Mutations of a minibinder against a DUF86 domain-containing protein

The target was a DUF86 domain-containing protein from Bacillaceae, and the sequence used may represent one domain of it. Its site combined helix and loop residues, offering both nonpolar side chains and acidic groups to a 73-residue minibinder.

Target sequence: MLYPLDEKKVEEVLQFIEGHVPTLLQMAEAGAAPMEQDVVHRLAVERLIQLLTEAMTDVCALIIDGLMLRDPGSYQDLVEIVTQEGAFPAEYGERLKELVAFRTRLMREYLSVTVPELSDTLRLAGELLPSFTGYVRKFLADELFKENF

Starting binder sequence: SSEEEEEIFERLIGGVERDLEEAPDPEAVFEVLRRFLLFVQPSNYPHELKRRLRREARKLEYERLKELERAAQ

Co-folded model of the target and the binder:
């Protein structure tokens, strides 16, 4: 049965995101120099961005399926659909789509990704992801008529 | 038009209310919602009307589930 929403799975992914936010923020604060000096650190940055953007879009996909919203046409559309449903402020949703677009570069265009790009994306992720889980929990509490999420 | 959208909203939600009243258990309630949402999803209705329909249908579902829960206590 497609309905209702798999709330337990959503919470698992949200906790995964939350568990990695401190590491994300430490990497963002450290800046570009460690990435230029240490390939292991750079690969860890790339992997974390990949994981957190994948987790974020997995949350969006679970919401879309569980609420029977329109079918997404792209990875960025996963974010757009839930934003249009009221999960995120419009400006926040636009910035999330920018972050999701970088995931595609890591997966398909990895030969051309630069340290300045990674540093900019780390900063963007650090500005957005700490709020992401709270937005989702509030949205689902409202949509499913729950006081606590 | 706004008047046409309100007539569509009232008619469709009225149908959901009637179907939910006839639903004797949670499985039947979920089926009413599933069928309604599957109807709304591909329709040509404006996005905001679809969103209103989905939210109101979920509200009615919640209320019906609570009625059934109290009756079963």
């Amino acid at each position: 049965m497609l309905y209702p929403l798999d709330e337990k799975k959503v919470e698992e992914v949200l906790q995964f995101i939350e568990g990695h936010v401190p590491t994300l923020l430490q990497m963002a604060e450290a800046g570009a120099a460690p990435m230029e000096q240490d390939v292991v650190h750079r690969l860890a940055v790339e992997r974390l961005i990949q994981l957190l953007t994948e987790a974020m879009t997995d949350v969006c996909a679970l919401i879309i399926d569980g609420l029977m919203l329109r079918d997404p046409g792209s990875y960025q559309d996963l974010v757009e659909i839930v934003t249009q449903e009221g999960a995120f402020p419009a400006e926040y949703g636009e910035r999330l789509k920018e972050l999701v677009a970088f995931r595609t570069r890591l997966m398909r265009e990895y030969l051309s990704v630069t340290v300045p790009e990674l540093s900019d994306t780390l900063r963007l992720a650090g500005e957005l992801l700490p709020s992401f889980t709270g937005y989702v929990r509030k949205f689902l509490a409202d949509e499913l008529f729950k006081e606590n999420f | 038009s706004s008047e046409e959208e309100e007539e569509i909203f009232e008619r469709l939600i009225g149908g959901v209310e009637r179907d939910l009243e006839e639903a004797p258990d949670p499985e039947a309630v979920f089926e009413v919602l599933r069928r309604f949402l599957l109807f709304v999803q591909p329709s040509n209705y404006p996005h905001e009307l679809k969103r209103r329909l989905r939210r109101e249908a979920r509200k009615l579902e919640y209320e019906r589930l609570k009625e059934l829960e109290r009756a079963a206590q």

All structures and binding effects described here were predicted by computation, and none was measured.

In the starting complex, the binder's second helix lay mainly against target Tyr3 and Met68. Its third helix formed salt bridges with target Glu85 and Glu143, hydrogen-bonded to Tyr3, and rested on Leu67, Leu69, Gln84 and Phe145. Each round applied a mutation to the current lead, initially the starting binder, and compared the result with that lead.

In round 1, Tyr62Trp left predicted binding about the same. Binder Tyr62, on the third helix, lay against target Phe145, and tryptophan did likewise. The larger ring found no new partner, suggesting that tyrosine already supplied the aromatic surface this contact could use. The starting binder remained the current lead.

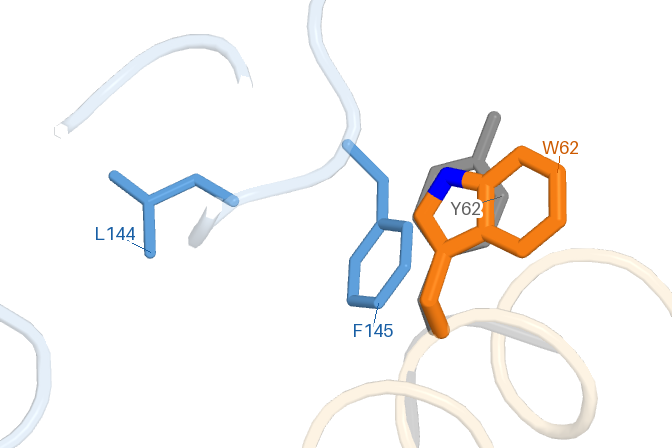
Tyr62Trp near target Leu144 and Phe145, with the old side chain in gray, the new one in orange and target residues in blue. Throughout, dashed lines are the polar contacts of just the one model drawn; some don't hold up in repeat predictions, and the text doesn't count them.

Round 2 introduced Arg34Tyr, which gave a predicted gain. On the binder's second helix, arginine had rested on target Met68 alone, whereas tyrosine also reached Met1 and Tyr3. Binder Phe30 picked up a contact with target Pro4 as well. A flat aromatic ring probably suited these largely nonpolar neighbors better than a flexible, charged chain. This variant became the current lead.

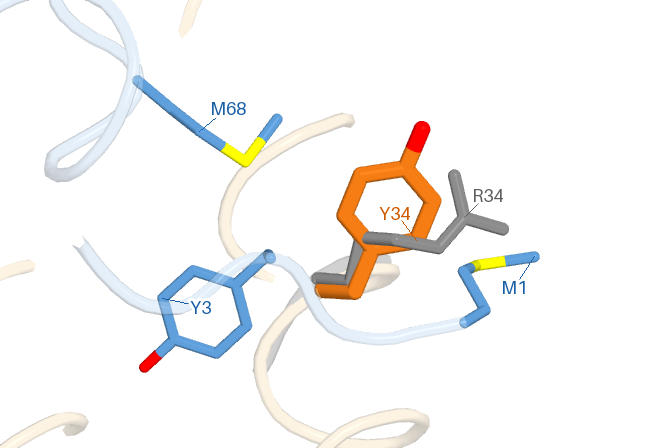
Arg34Tyr with target Met1, Tyr3 and Met68.

Glu61Trp, in round 3, made the binder far less likely to bind, by the model. Binder Glu61, on the third helix, had leaned against target Tyr3 and hydrogen-bonded to it. The tryptophan variant could not be placed reliably on the target. Removing the hydrogen-bond acceptor, adding a bulky ring, or both could have been responsible.

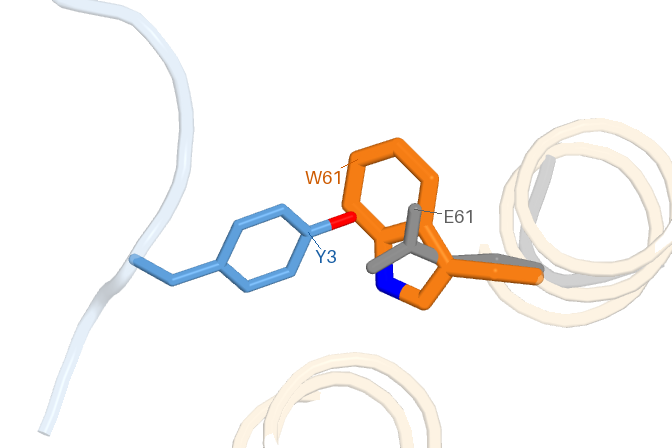
Glu61Trp beside target Tyr3, with the variant laid onto the earlier design's pose.

A large predicted loss followed Arg55Ser in round 4. Binder Arg55, also on the third helix, had lain along target Glu143 and formed a salt bridge with it. With serine, the model settled on no dependable arrangement of the complex. Serine has neither the reach nor the positive charge for that pairing, which plausibly explained the loss.

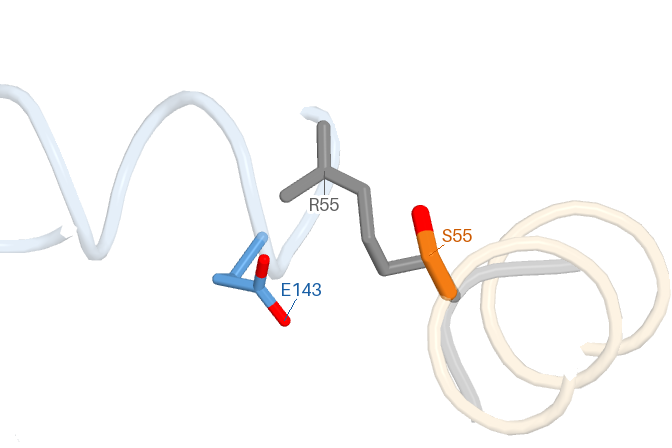
Arg55Ser with target Glu143.

Round 5 tested His47Ser, and the result was a large predicted loss. Binder His47 had rested against target Gln84 from the early part of the third helix, and the serine variant's position on the target was uncertain. The ring may have provided packing that a small side chain could not, although this modest contact did not readily explain so large an effect.

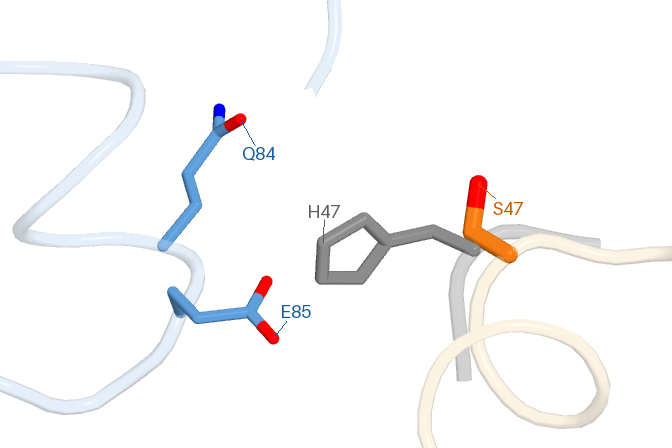
His47Ser near target Gln84 and Glu85.

With Phe30Asp in round 6, binding became much less likely, by the model. Binder Phe30, on the second helix, had been in contact with target Pro4, and no trustworthy complex emerged once it was replaced. A short, charged carboxylate is costly to remove from water and was probably a poor substitute for a ring beside proline's nonpolar surface.

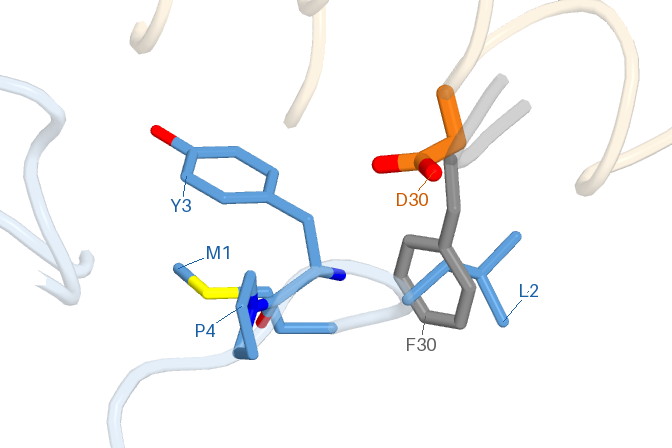
Phe30Asp alongside target Met1, Leu2, Tyr3 and Pro4.

Round 7 made the mutation Arg51Gln and produced a predicted loss. Binder Arg51, on the third helix, had hydrogen-bonded to the backbone of target Glu85 while also lying against that residue. Glutamine kept the hydrogen bond but not the packing, and binder Phe30 lost touch with target Pro4. Arginine's length, and perhaps its charge near an acidic residue, seemed to contribute beyond the hydrogen bond.

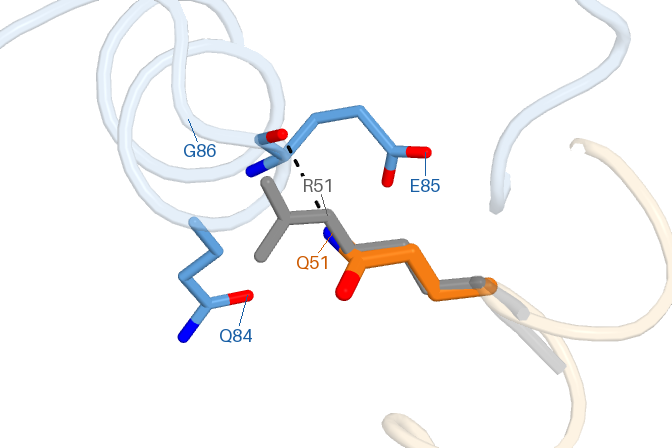
Arg51Gln with target Gln84, Glu85 and Gly86.

In round 8, the Glu61His variant was less likely to bind, by the model. Histidine only grazed target Tyr3 and did not reproduce glutamate's hydrogen bond. Binder Leu37 also lost its contact with Tyr3. This suggested that Glu61 helped hold the target's ring where the binder's second helix could pack against it.

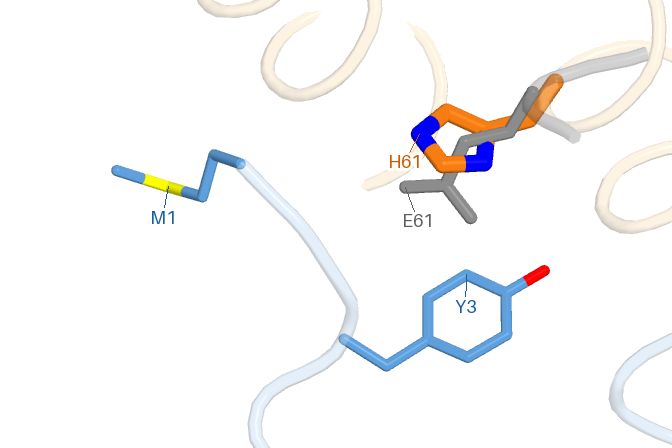
Glu61His near target Met1 and Tyr3.

Arg55Pro, the mutation in round 9, brought a large predicted loss. The salt bridge to target Glu143 was no longer possible, and the model could not position the binder with confidence. Proline may also have distorted the third helix, but serine had fared similarly, so removal of the arginine was the simpler explanation for both.

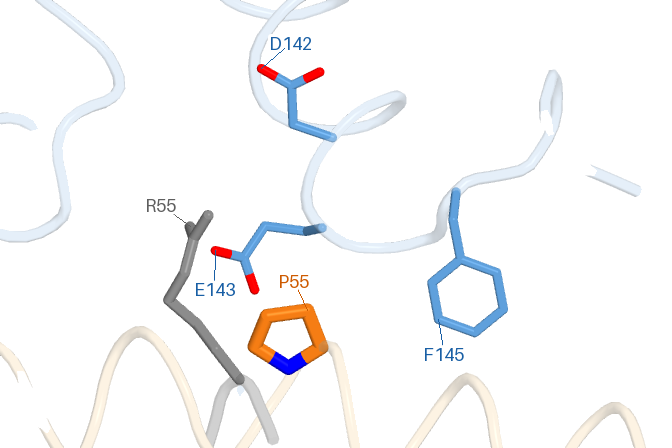
Arg55Pro with target Asp142, Glu143 and Phe145.

Round 10 examined Phe30Met, which led to a predicted loss. Methionine settled against target Leu2 instead of Pro4. Elsewhere, binder Tyr34 lost its contact with target Met1, and binder Glu61 lost its hydrogen bond to target Tyr3. Nonpolar character alone was apparently insufficient, and a rigid ring may have helped organize the target's N-terminal segment.

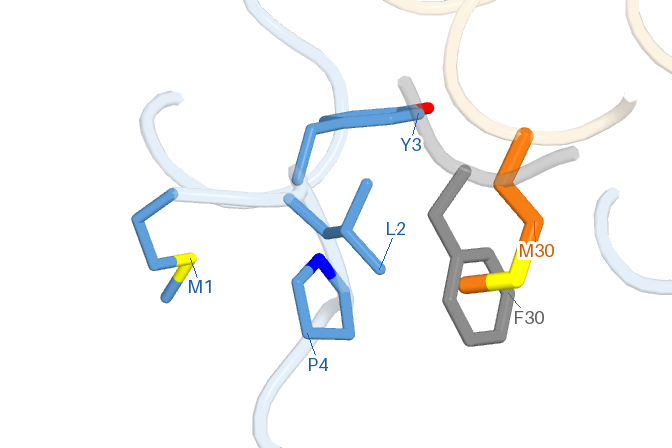
Phe30Met among target Met1, Leu2, Tyr3 and Pro4.

For Glu61Tyr in round 11, the outcome was a predicted loss. Tyrosine merely brushed target Leu2 and Tyr3, and the hydrogen bond disappeared, as did the contact between binder Leu37 and Tyr3. Binder Tyr62 gained a contact with target Leu144, but this evidently did not compensate. A hydroxyl on a large ring seemed unable to stand in for the carboxylate.

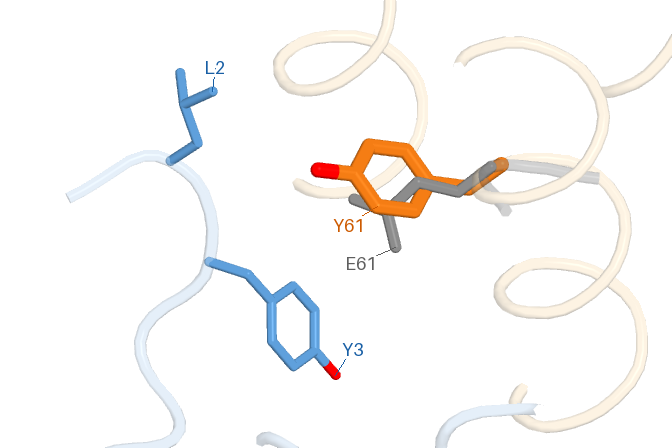
Glu61Tyr beside target Leu2 and Tyr3.

In round 12, Gln41Lys made the binder more likely to bind, by the model. In the current lead, binder Gln41 on the second helix had only skimmed the target loop from Met68 to Asp71. Lysine lay against Leu69 and formed a salt bridge with Asp71, while binder Arg58 gained a hydrogen bond to the backbone of target Glu143. Lysine's hydrocarbon stem and charged tip appeared to match the loop's mix of nonpolar and acidic groups. The variant, carrying Arg34Tyr/Gln41Lys, became the current lead.

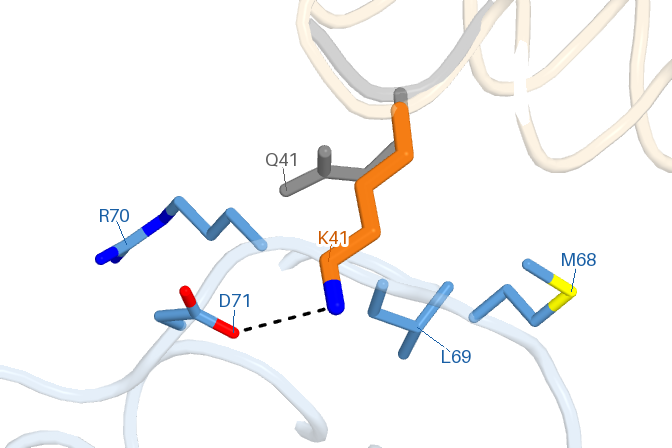
Gln41Lys with target Met68, Leu69, Arg70 and Asp71.

Round 13 applied Tyr34Met, with a predicted loss as the result. Binder Tyr34 had spanned target Tyr3 and Met68, but methionine reached only Met68, like the original arginine. Binder Leu37 also separated from target Tyr3, Lys41 came away from target Leu69, and Arg58 lost its hydrogen bond to the Glu143 backbone. A ring bridging Tyr3 and Met68 may therefore have steadied the wider interface.

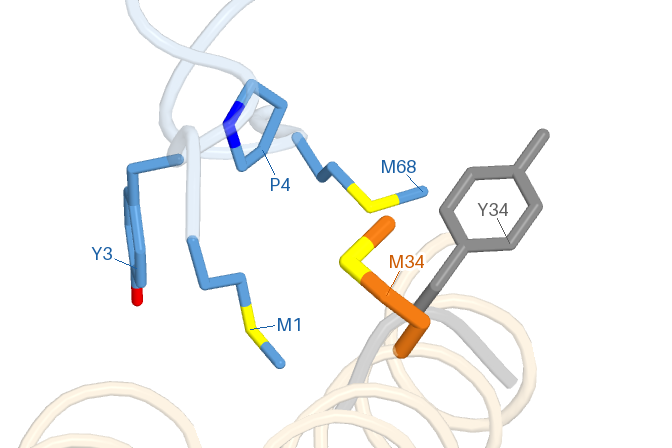
Tyr34Met near target Met1, Tyr3, Pro4 and Met68.

Phe30Tyr, in round 14, caused no appreciable predicted change. In the current lead, binder Phe30 rested on target Tyr3, and tyrosine touched both Tyr3 and Pro4. Taken with the aspartate and methionine results, this suggested that the aromatic ring mattered and that an added hydroxyl was merely tolerated. Phe30 was retained.

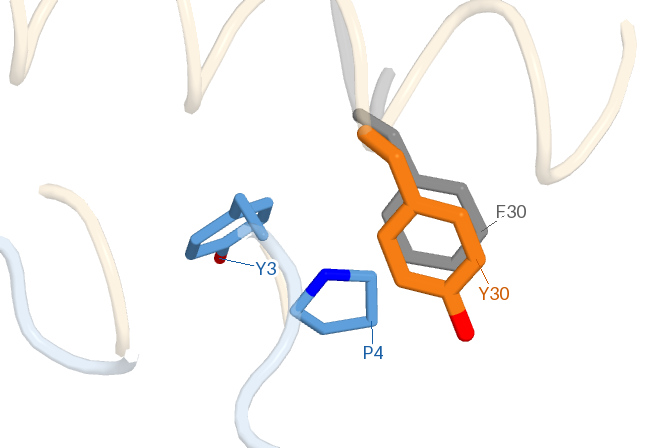
Phe30Tyr with target Tyr3 and Pro4.

Round 15 introduced Leu38Asn, and the variant was about as likely to bind as the current lead, by the model. Binder Leu38, on the second helix, lay against target Met68, and asparagine preserved that contact. The position apparently did not need a hydrophobic side chain, but the mutation was not carried forward.

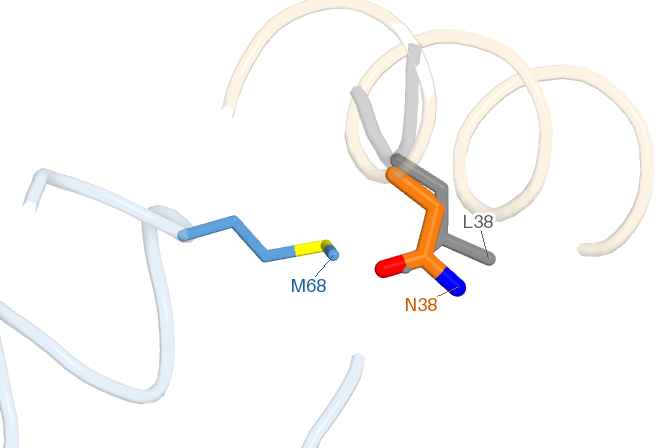
Leu38Asn beside target Met68.

In round 16, Leu38Asp yielded a predicted gain. Aspartate rested on target Met68 just as leucine had, so the contacts did not explain the difference. Because the similarly sized asparagine had made little difference, the negative charge may have been responsible, although no salt bridge to the target appeared. This Arg34Tyr/Leu38Asp/Gln41Lys variant became the current lead.

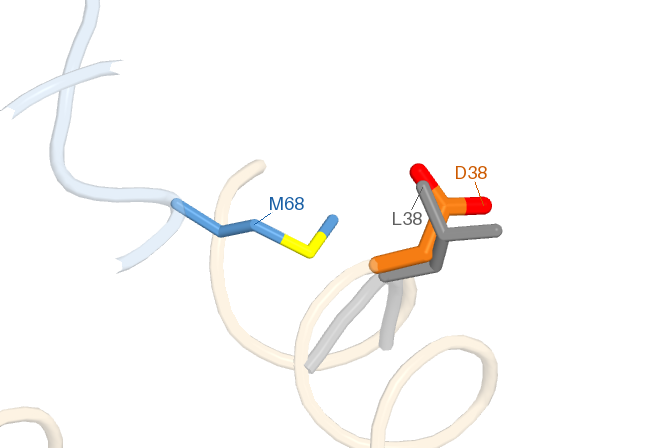
Leu38Asp beside target Met68.

Round 17 tested Glu61Asp, which made binding far less likely, by the model. Aspartate kept the charge but lacked glutamate's hydrogen bond to target Tyr3 and made only glancing contact with Leu2. Binder Leu37 again lost its hold on Tyr3. Shortening the chain by one methylene probably left the carboxylate out of reach, implying that charge alone was not enough.

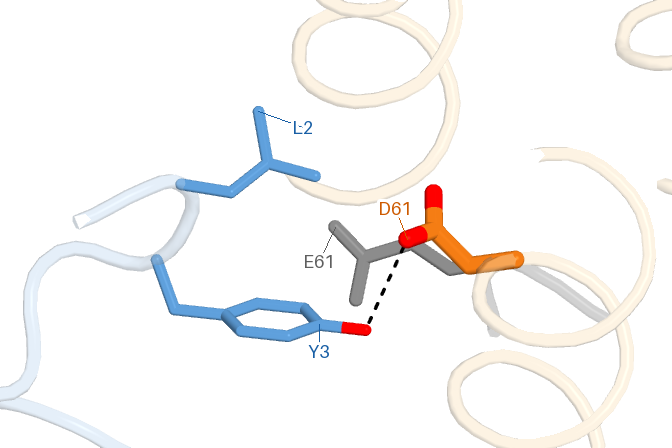
Glu61Asp near target Leu2 and Tyr3.

The mutation in round 18, Glu61Leu, caused a large predicted loss. Leucine, whose side chain cannot hydrogen-bond, made no consistent contact with the target, and the packing of binder Leu37 on target Tyr3 was lost once more. The substitutions at this position together pointed to a need for both glutamate's length and its polar tip.

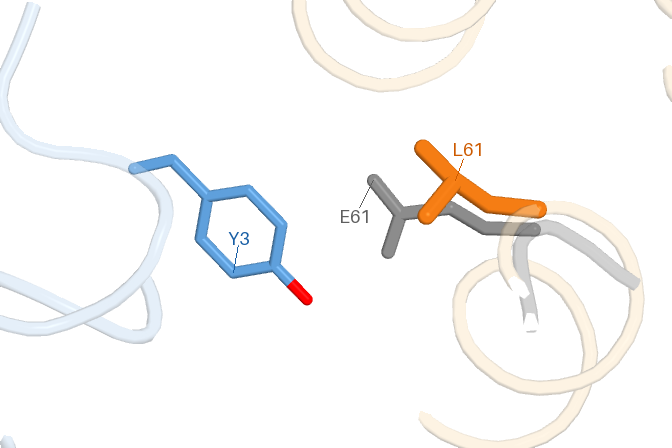
Glu61Leu with target Tyr3.

In round 19, Leu33Ala left the binder much less likely to bind, by the model. Binder Leu33, on the second helix, had pressed against target Tyr3, whereas alanine kept no lasting contact with the target. Binder Arg58 also lost its hydrogen bond to the backbone of target Glu143. Trimming leucine to a methyl group probably removed part of the nonpolar surface that supported Tyr3.

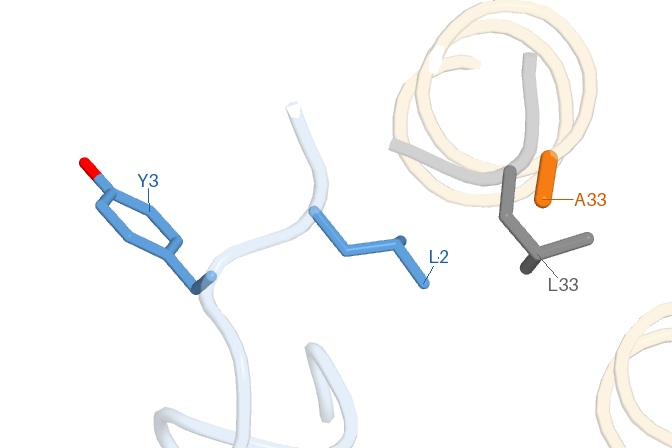
Leu33Ala near target Leu2 and Tyr3.

The best design overall was the lead from round 16, Arg34Tyr/Leu38Asp/Gln41Lys. It showed a large predicted gain over the starting binder, and its interface was modelled with confidence.

Final binder sequence: SSEEEEEIFERLIGGVERDLEEAPDPEAVFEVLYRFLDFVKPSNYPHELKRRLRREARKLEYERLKELERAAQ

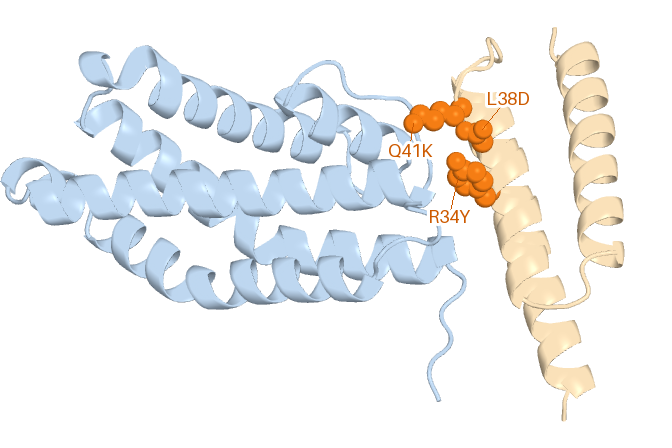
The whole final complex, with the target in pale blue, the binder in pale orange and the side chains that differ from the start as orange spheres.

The predictions favored a binder that surrounded target Tyr3 with aromatic and aliphatic side chains and a well-placed hydrogen-bond acceptor. That meant phenylalanine or tyrosine at binder position 30, leucine at 33, tyrosine at 34 to bridge Tyr3 and Met68, and glutamate at 61. Binder Leu37 also touched both target residues but was never mutated. Aspartate was preferred at position 38 for reasons that remained unclear, and either tyrosine or tryptophan served at 62 against target Phe145.

Toward the target's acidic residues, the predictions favored long, positively charged binder side chains: Lys41 for Asp71, Arg51 for Glu85 and Arg55 for Glu143. Binder His47 was preferred over serine beside target Gln84. Binder Arg54 and Arg58 supplied further salt bridges, and Lys59 rested on target Phe145, though these positions went untested. The changes to avoid, by the model, were removing the ring at position 30 or 34, shortening the side chain at 33, 47, 51 or 55, and replacing Glu61, even with aspartate.